The target was the HicB-like antitoxin of toxin-antitoxin system domain-containing protein from Clostridia.

Target sequence: MYKENYDFPAIIINHSSDDYEIRIYDFKEVTVYDDNLDDCYSAIQEALEGEIYKYICLNKEIPKATSIEEISLDYNQTVFNIKINTEEAIKKSKRLGVIVPKEL

Starting nanobody, numbered sequentially along its chain: EVQLVESGGGLVQAGGSLRLSCAASGFTLSGVWVGWYRQAPGKQRVVVASIGQAGKLKYPDSVKGRFTISRDNAKNTVYLQMNSLKPEDTAVYYCAKLGIEGNTPRMHWGQGTQVTVSS

Computed backbone of the complex, before any changes:
């Protein structure tokens, strides 16, 4: 069974004042770059929604979220929990035509 | 309204020291990332000291051992003590915070203070 909502730690890496990277800690291939933090946040939310959708379509267990307290951060990094609603992730991913691979 | 106001910049001789202050208003310092950036002429603005969300102090190797970030929660102020200053430390120094506002990360900047280190 899949939860109604998931929370995952997202690491914001500030390479410079106009160079952001956001990476989902528990999904090592879910990362985005943008020079605007708001755009970077929107992009990482969409990417994580698509990744969760793929797990659901393949009937795979979604990884357990790592606690923010367990994550070691460098001087240019912060972390926050990003909340994903499962039903919304499915709707958005279908609308966007997210391609589900044979395996993750 | 979130505001960050830097002060304490100036001209100092190499080997000298300087203490920068960042007066914060519109938020409390605990639970948010705060840091000092600098921007040298022709270069990108980069972090030189930070206090993490859990209170840990971190520095890049270029300033480690010479710069110290601290905060005074009663005064809602962040400090940067800069010792053994070098000409390469010449830059505009900015105070910044990154925190969660309405479930969204937001970055706020001060206006900057000039530090000039003469040889």
């Amino acid at each position: 069974m899949y939860k109604e909502n998931y929370d995952f730690p997202a690491i914001i890496i500030n390479h410079s004042s106009d160079d952001y990277e956001i990476r989902i800690y528990d999904f090592k291939e879910v990362t985005v770059y943008d020079d605007n933090l708001d755009d970077c946040y929107s992009a990482i939310q969409e990417a994580l929604e698509g990744e969760i959708y793929k797990y659901i379509c393949l009937n795979k267990e979604i990884p357990k979220a790592t606690s923010i307290e367990e994550i070691s951060l460098d001087y240019n990094q912060t972390v926050f929990n990003i909340k994903i609603n499962t039903e919304e992730a499915i709707k958005k991913s279908k609308r966007l035509g997210v391609i589900v691979p044979k395996e993750l | 309204e979130v505001q960050l106001v830097e002060s304490g910049g100036g001209l100092v001789q190499a080997g000298g020291s300087l203490r920068l202050s960042c007066a914060a208003s519109g938020f409390t310092l605990s639970g948010v990332w705060v840091g000092w950036y600098r921007q040298a002429p022709g270069k990108q603005r980069v972090v030189v000291a930070s206090i993490g969300q859990a209170g840990k102090l971190k520095y890049p190797d270029s300033v480690k051992g010479r710069f110290t970030i601290s905060r005074d929660n009663a005064k809602n102020t962040v400090y940067l003590q800069m010792n053994s200053l070098k000409p390469e430390d010449t830059a505009v120094y900015y105070c910044a915070k990154l925190g969660i506002e309405g479930n969204t990360p937001r970055m706020h900047w001060g206006q900057g203070t000039q530090v000039t280190v003469s040889s």

All structures here were predicted, and every verdict on binding was computed from them, not measured.

## Mutant 1: Thr104→Arg

The binder's CDR3 swap Thr104→Arg was predicted to be beneficial and became the baseline. Threonine had only rested against the target's Tyr41. Arginine kept that contact and added a salt bridge to Asp38 and a hydrogen bond to Ser42, so its reach and charged tip probably suited this target helix.

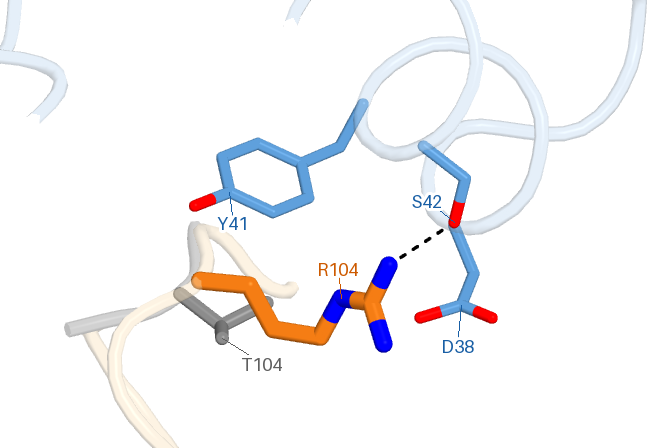
Thr104→Arg beside target Asp38, Tyr41 and Ser42, with the old side chain gray, the new one orange and target residues blue. Here and below, any dashes link polar atoms that lie close in one sampled model; the discussion ignores those that don't recur across predictions.

## Mutant 2: Lys58→Ile

Lys58→Ile in CDR2 was predicted to be neutral and was not kept. Isoleucine still lay against target Asp74 and Tyr75 but lost lysine's packing and hydrogen bond with Leu73, which suggested that those contacts were dispensable.

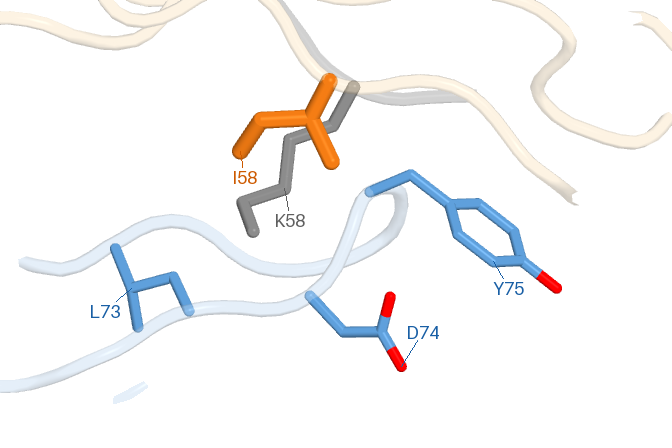
Lys58→Ile with target Leu73, Asp74 and Tyr75.

## Mutant 3: Gln53→His and Pro105→Trp

The calculation strongly disfavored Gln53→His in CDR2 combined with Pro105→Trp in CDR3. Glutamine had hydrogen-bonded to target Thr78 and the Val79 backbone, while proline nestled against Ile12, Tyr41 and Phe80. The mutant could not be placed reliably on the target. Tryptophan may have been too bulky, but neither swap was tested alone.

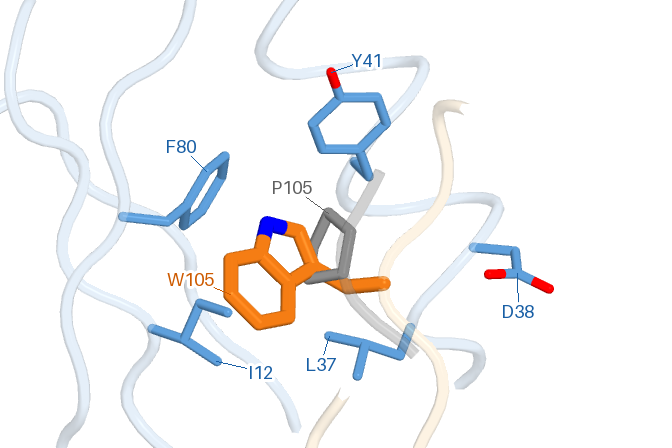
Pro105→Trp among target Ile12, Leu37, Asp38, Tyr41 and Phe80.

## Mutant 4: Gly52→Asp

Predicted binding was stronger with Gly52→Asp in CDR2, and the swap was carried forward. Glycine had made no lasting contact, aspartate only grazed target Leu73, and binder Gln53 stopped packing against target Val79. These contacts did not explain the gain.

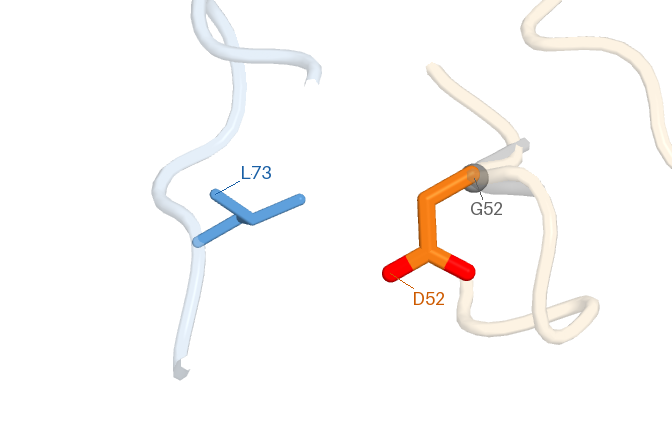
Gly52→Asp near target Leu73.

## Mutant 5: Trp33→Ser

In CDR1, Trp33→Ser was predicted to destabilize the complex. Tryptophan had leaned on target Thr78 and hydrogen-bonded to the Gln77 backbone. Serine still touched Thr78 and formed a hydrogen bond with it, but the Gln77 bond disappeared, as did the bond from binder Gln53 to Thr78. A small hydroxyl side chain seemed a poor substitute for the indole ring along this strand.

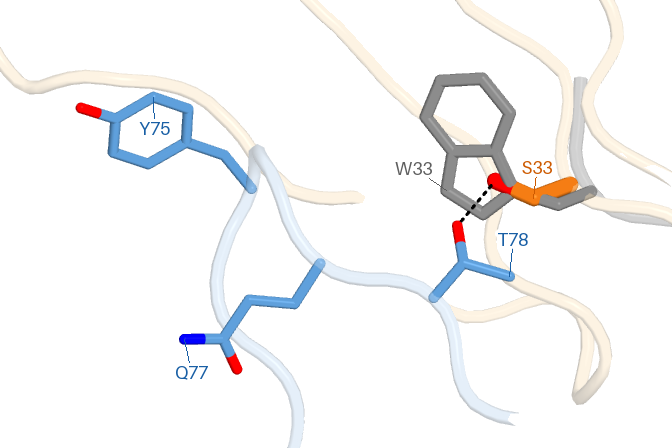
Trp33→Ser with target Tyr75, Gln77 and Thr78.

## Mutant 6: Met107→Thr

Met107→Thr in CDR3 was predicted to be deleterious. Methionine had brushed target Asn14, Tyr20 and Leu37, and threonine no longer reached Asn14. Packing was also lost between binder Tyr37 and target Asn14, and between binder Trp109 and target Ser17. The larger, less polar residue may have supported these framework contacts.

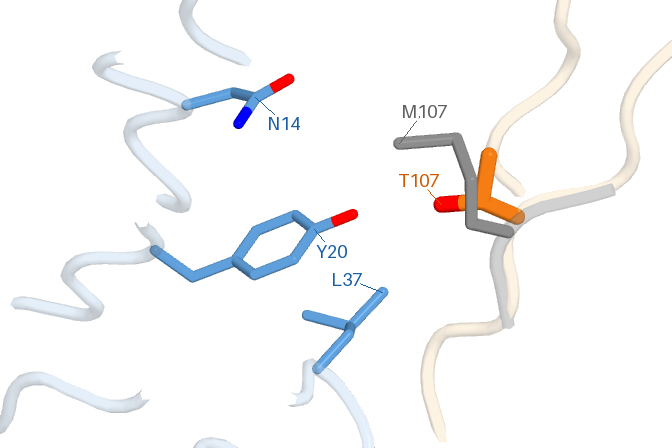
Met107→Thr near target Asn14, Tyr20 and Leu37.

## Mutant 7: Arg104→Thr

The reversal Arg104→Thr weakened predicted binding. Threonine retained contact with target Tyr41 but lacked arginine's hydrogen bonds to Ser42 and the Asp38 backbone. This agreed with the first mutant, now with Asp52 present in the binder.

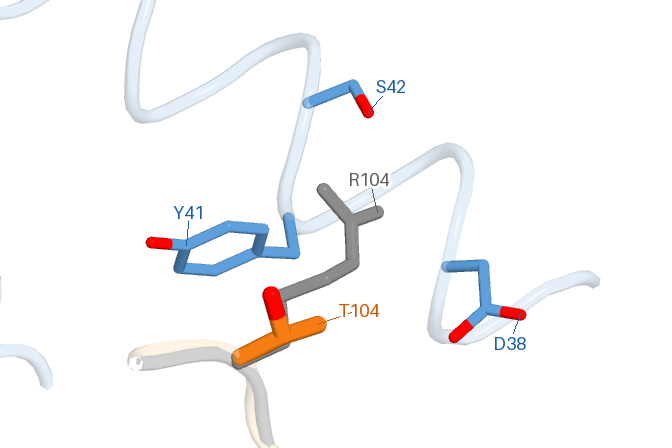
Arg104→Thr with target Asp38, Tyr41 and Ser42.

## Mutant 8: Gln53→His and Pro105→Asp

Together, Gln53→His and Pro105→Asp were predicted to be highly deleterious. No dependable model of the complex emerged. In the baseline, glutamine bonded to target Thr78 and Val79, and proline sat among Ile12, Leu37, Tyr41 and Phe80. Burying a charge in that hydrophobic patch would probably be costly, although the histidine shared with mutant 3 could also account for both results.

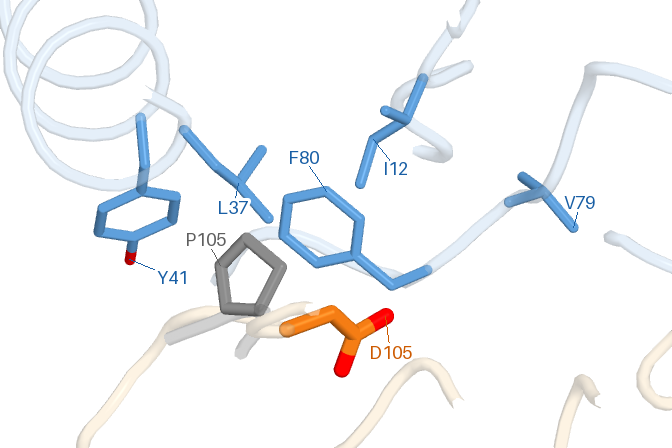
Pro105→Asp, laid onto the baseline's pose, with target Ile12, Leu37, Tyr41, Val79 and Phe80.

## Mutant 9: Arg104→Tyr

Arg104→Tyr was disfavored by the calculation. Tyrosine packed against target Tyr41 without reproducing the hydrogen bonds to Asp38 and Ser42. Size and an aromatic ring apparently could not replace arginine's polar contacts.

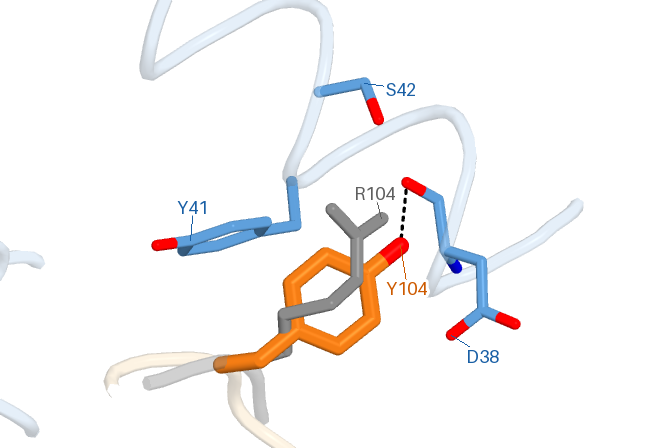
Arg104→Tyr beside target Asp38, Tyr41 and Ser42.

## Mutant 10: Leu98→Asp

With Leu98→Asp in CDR3, predicted binding was far weaker. Leucine had packed against target Ile12 and Thr78, whereas the mutant had no trustworthy bound position. The likely cause was a carboxylate, which is costly to strip of water, facing a largely nonpolar strand surface.

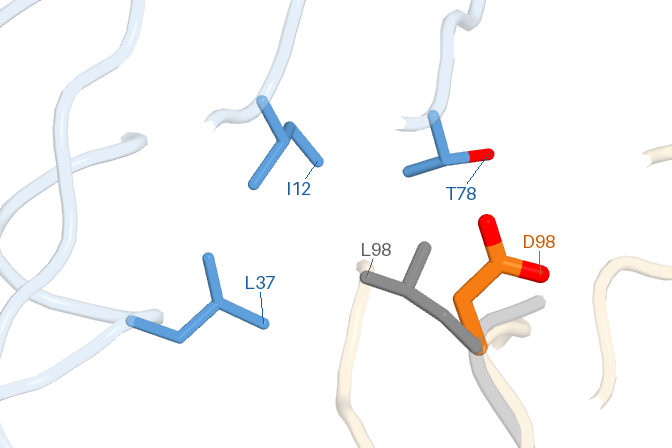
Leu98→Asp, laid onto the baseline's pose, with target Ile12, Leu37 and Thr78.

## Mutant 11: Arg104→Ser

The swap Arg104→Ser was predicted to destabilize the complex. Like threonine and tyrosine, serine kept only the contact with target Tyr41. None of these hydroxyl side chains engaged Asp38 or Ser42, which again pointed to those contacts as arginine's advantage.

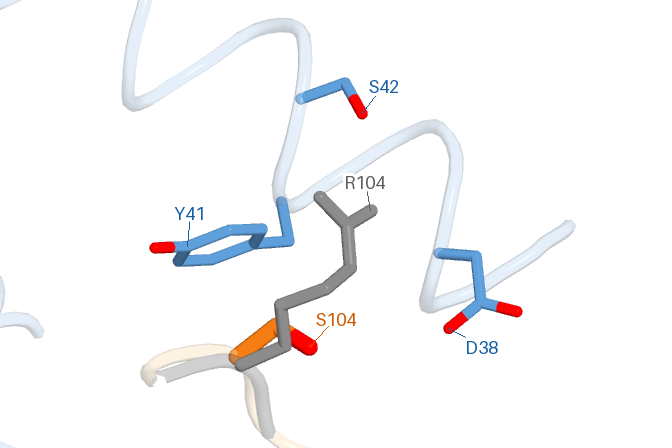
Arg104→Ser with target Asp38, Tyr41 and Ser42.

## Mutant 12: Ala54→Phe

Ala54→Phe in CDR2 was predicted to stabilize the complex, and it joined Arg104 and Asp52 in the baseline. Alanine had had no consistent partner, but the phenyl ring reached target Ile68 and Val79. Covering these hydrophobic side chains, one on a helix and one on a strand, plausibly supplied the gain.

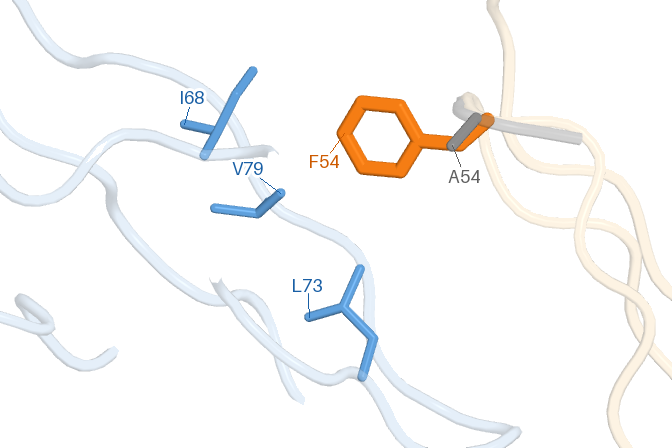
Ala54→Phe with target Ile68, Leu73 and Val79.

## Mutant 13: Ser50→Tyr and Ile100→Trp

Pairing Ser50→Tyr in CDR2 with Ile100→Trp in CDR3 made predicted binding much weaker. Serine had hydrogen-bonded to the backbone of target Tyr75, and isoleucine had rested on Phe80. The mutant's placement was too uncertain to reveal new contacts. Both swaps added bulk where the proteins already met, so either might have crowded the interface.

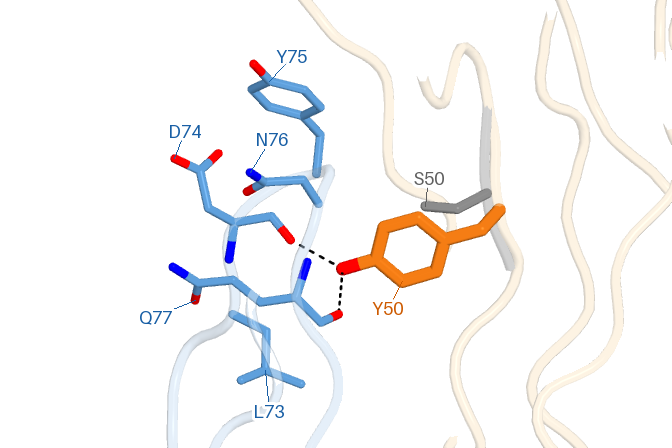
Ser50→Tyr beside target Leu73, Asp74, Tyr75, Asn76 and Gln77.

## Mutant 14: Leu98→Ile and Met107→Ile

The CDR3 swaps Leu98→Ile and Met107→Ile were jointly favored by the calculation, and both entered the baseline. Position 98 kept target Thr78 but gave up Ile12, while position 107 traded light contacts with Asn14, Tyr20 and Leu37 for firmer packing on Leu37. The hydrophobic fit may have improved overall, but neither swap could be credited separately.

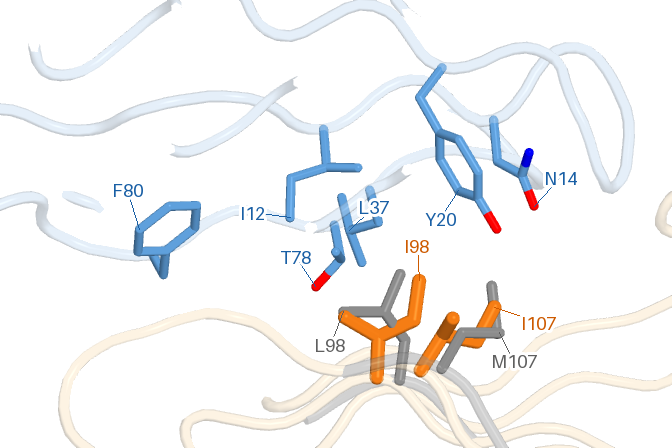
Leu98→Ile and Met107→Ile with target Ile12, Asn14, Tyr20, Leu37, Thr78 and Phe80.

## Mutant 15: Lys58→Arg and Arg106→Lys

Predicted binding was about the same after Lys58→Arg in CDR2 and Arg106→Lys in CDR3, so the baseline stood. Arg58 preserved the hydrogen bond to the target's Leu73 backbone and added packing there, and Lys106 maintained the salt bridge to target Asp38. Binder Phe54 lost contact with target Glu69. Conserving both charges probably kept the net effect small.

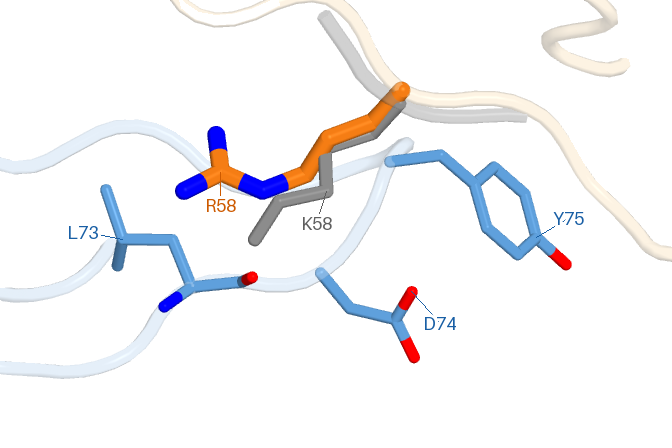
Lys58→Arg with target Leu73, Asp74 and Tyr75.

## Mutant 16: Asn103→Gly

Asn103→Gly in CDR3 came out neutral in the calculation and was not adopted. Both residues hydrogen-bonded to target Tyr41 through their own backbone, which likely explained why the side chain mattered little.

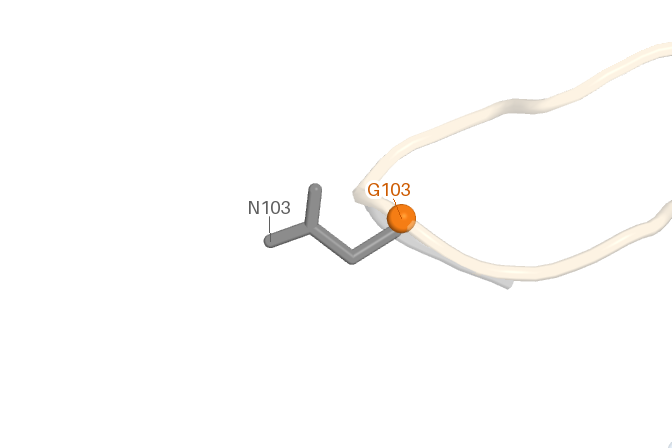
Asn103→Gly, with no target residue close enough to be drawn.

## Mutant 17: Trp33→Ala and Arg104→Lys

Trp33→Ala with Arg104→Lys was predicted to destabilize the complex greatly. Alanine lost the bond to target Gln77 and scarcely reached Thr78. Lysine, despite its charge, kept only Tyr41 and lost Asp38 and Ser42. Elsewhere, binder Phe54 gained contact with target Leu73, while binder Tyr37 stopped packing against target Asn14. Earlier single swaps suggested that both positions mattered, but their shares here were unresolved.

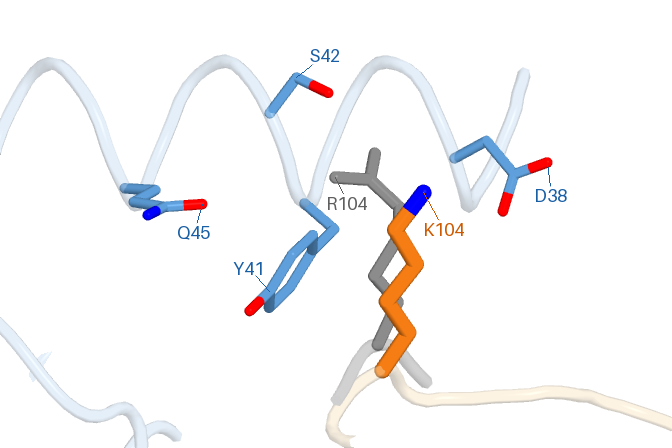
Arg104→Lys with target Asp38, Tyr41, Ser42 and Gln45.

## The final design and the target's preferences

Mutant 14 ranked best overall, with far stronger predicted binding than the start and a confidently modelled interface. It carried Gly52→Asp, Ala54→Phe, Leu98→Ile, Thr104→Arg and Met107→Ile.

Final sequence: EVQLVESGGGLVQAGGSLRLSCAASGFTLSGVWVGWYRQAPGKQRVVVASIDQFGKLKYPDSVKGRFTISRDNAKNTVYLQMNSLKPEDTAVYYCAKIGIEGNRPRIHWGQGTQVTVSS

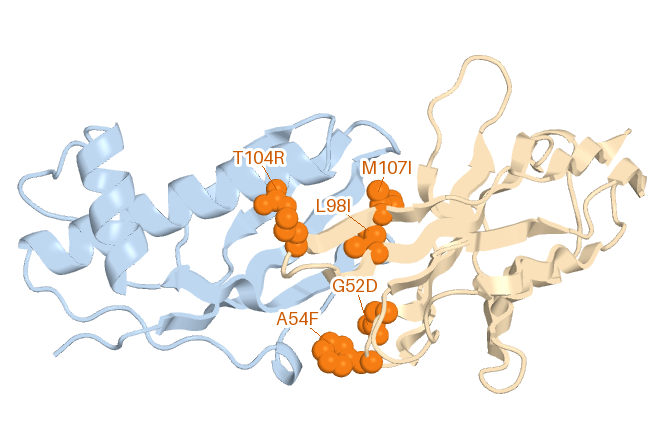
The final complex, with the target pale blue, the binder pale orange and side chains that differ from the start as orange spheres.

At the target helix bearing Asp38, Tyr41 and Ser42, the predictions favored arginine at binder position 104 over threonine, serine or tyrosine. They favored hydrophobic side chains at 98 and 107, best as a pair of isoleucines against target Thr78 and Leu37. Large aromatics were preferred at 33 and 54, with tryptophan along target Gln77 and Thr78 and phenylalanine over Ile68 and Val79. Aspartate at 52 was also favored, for unclear reasons.

Binder Ile100 and Pro105 covered the hydrophobic surface around target Phe80, while binder Ser50 and Gln53 bonded to the target's backbone. These were changed only in pairs, so the case for keeping each was less direct. Framework residues Tyr37, Gln44, Arg45, Val47, Pro60 and Trp109 also met the target but were never varied. Binder positions 58, 103 and 106 tolerated the swaps tried.

The predictions argued against a negative charge at binder position 98, small polar residues at 33 or 107, added bulk at 50 and 100 together, and replacing Gln53 and Pro105 at once.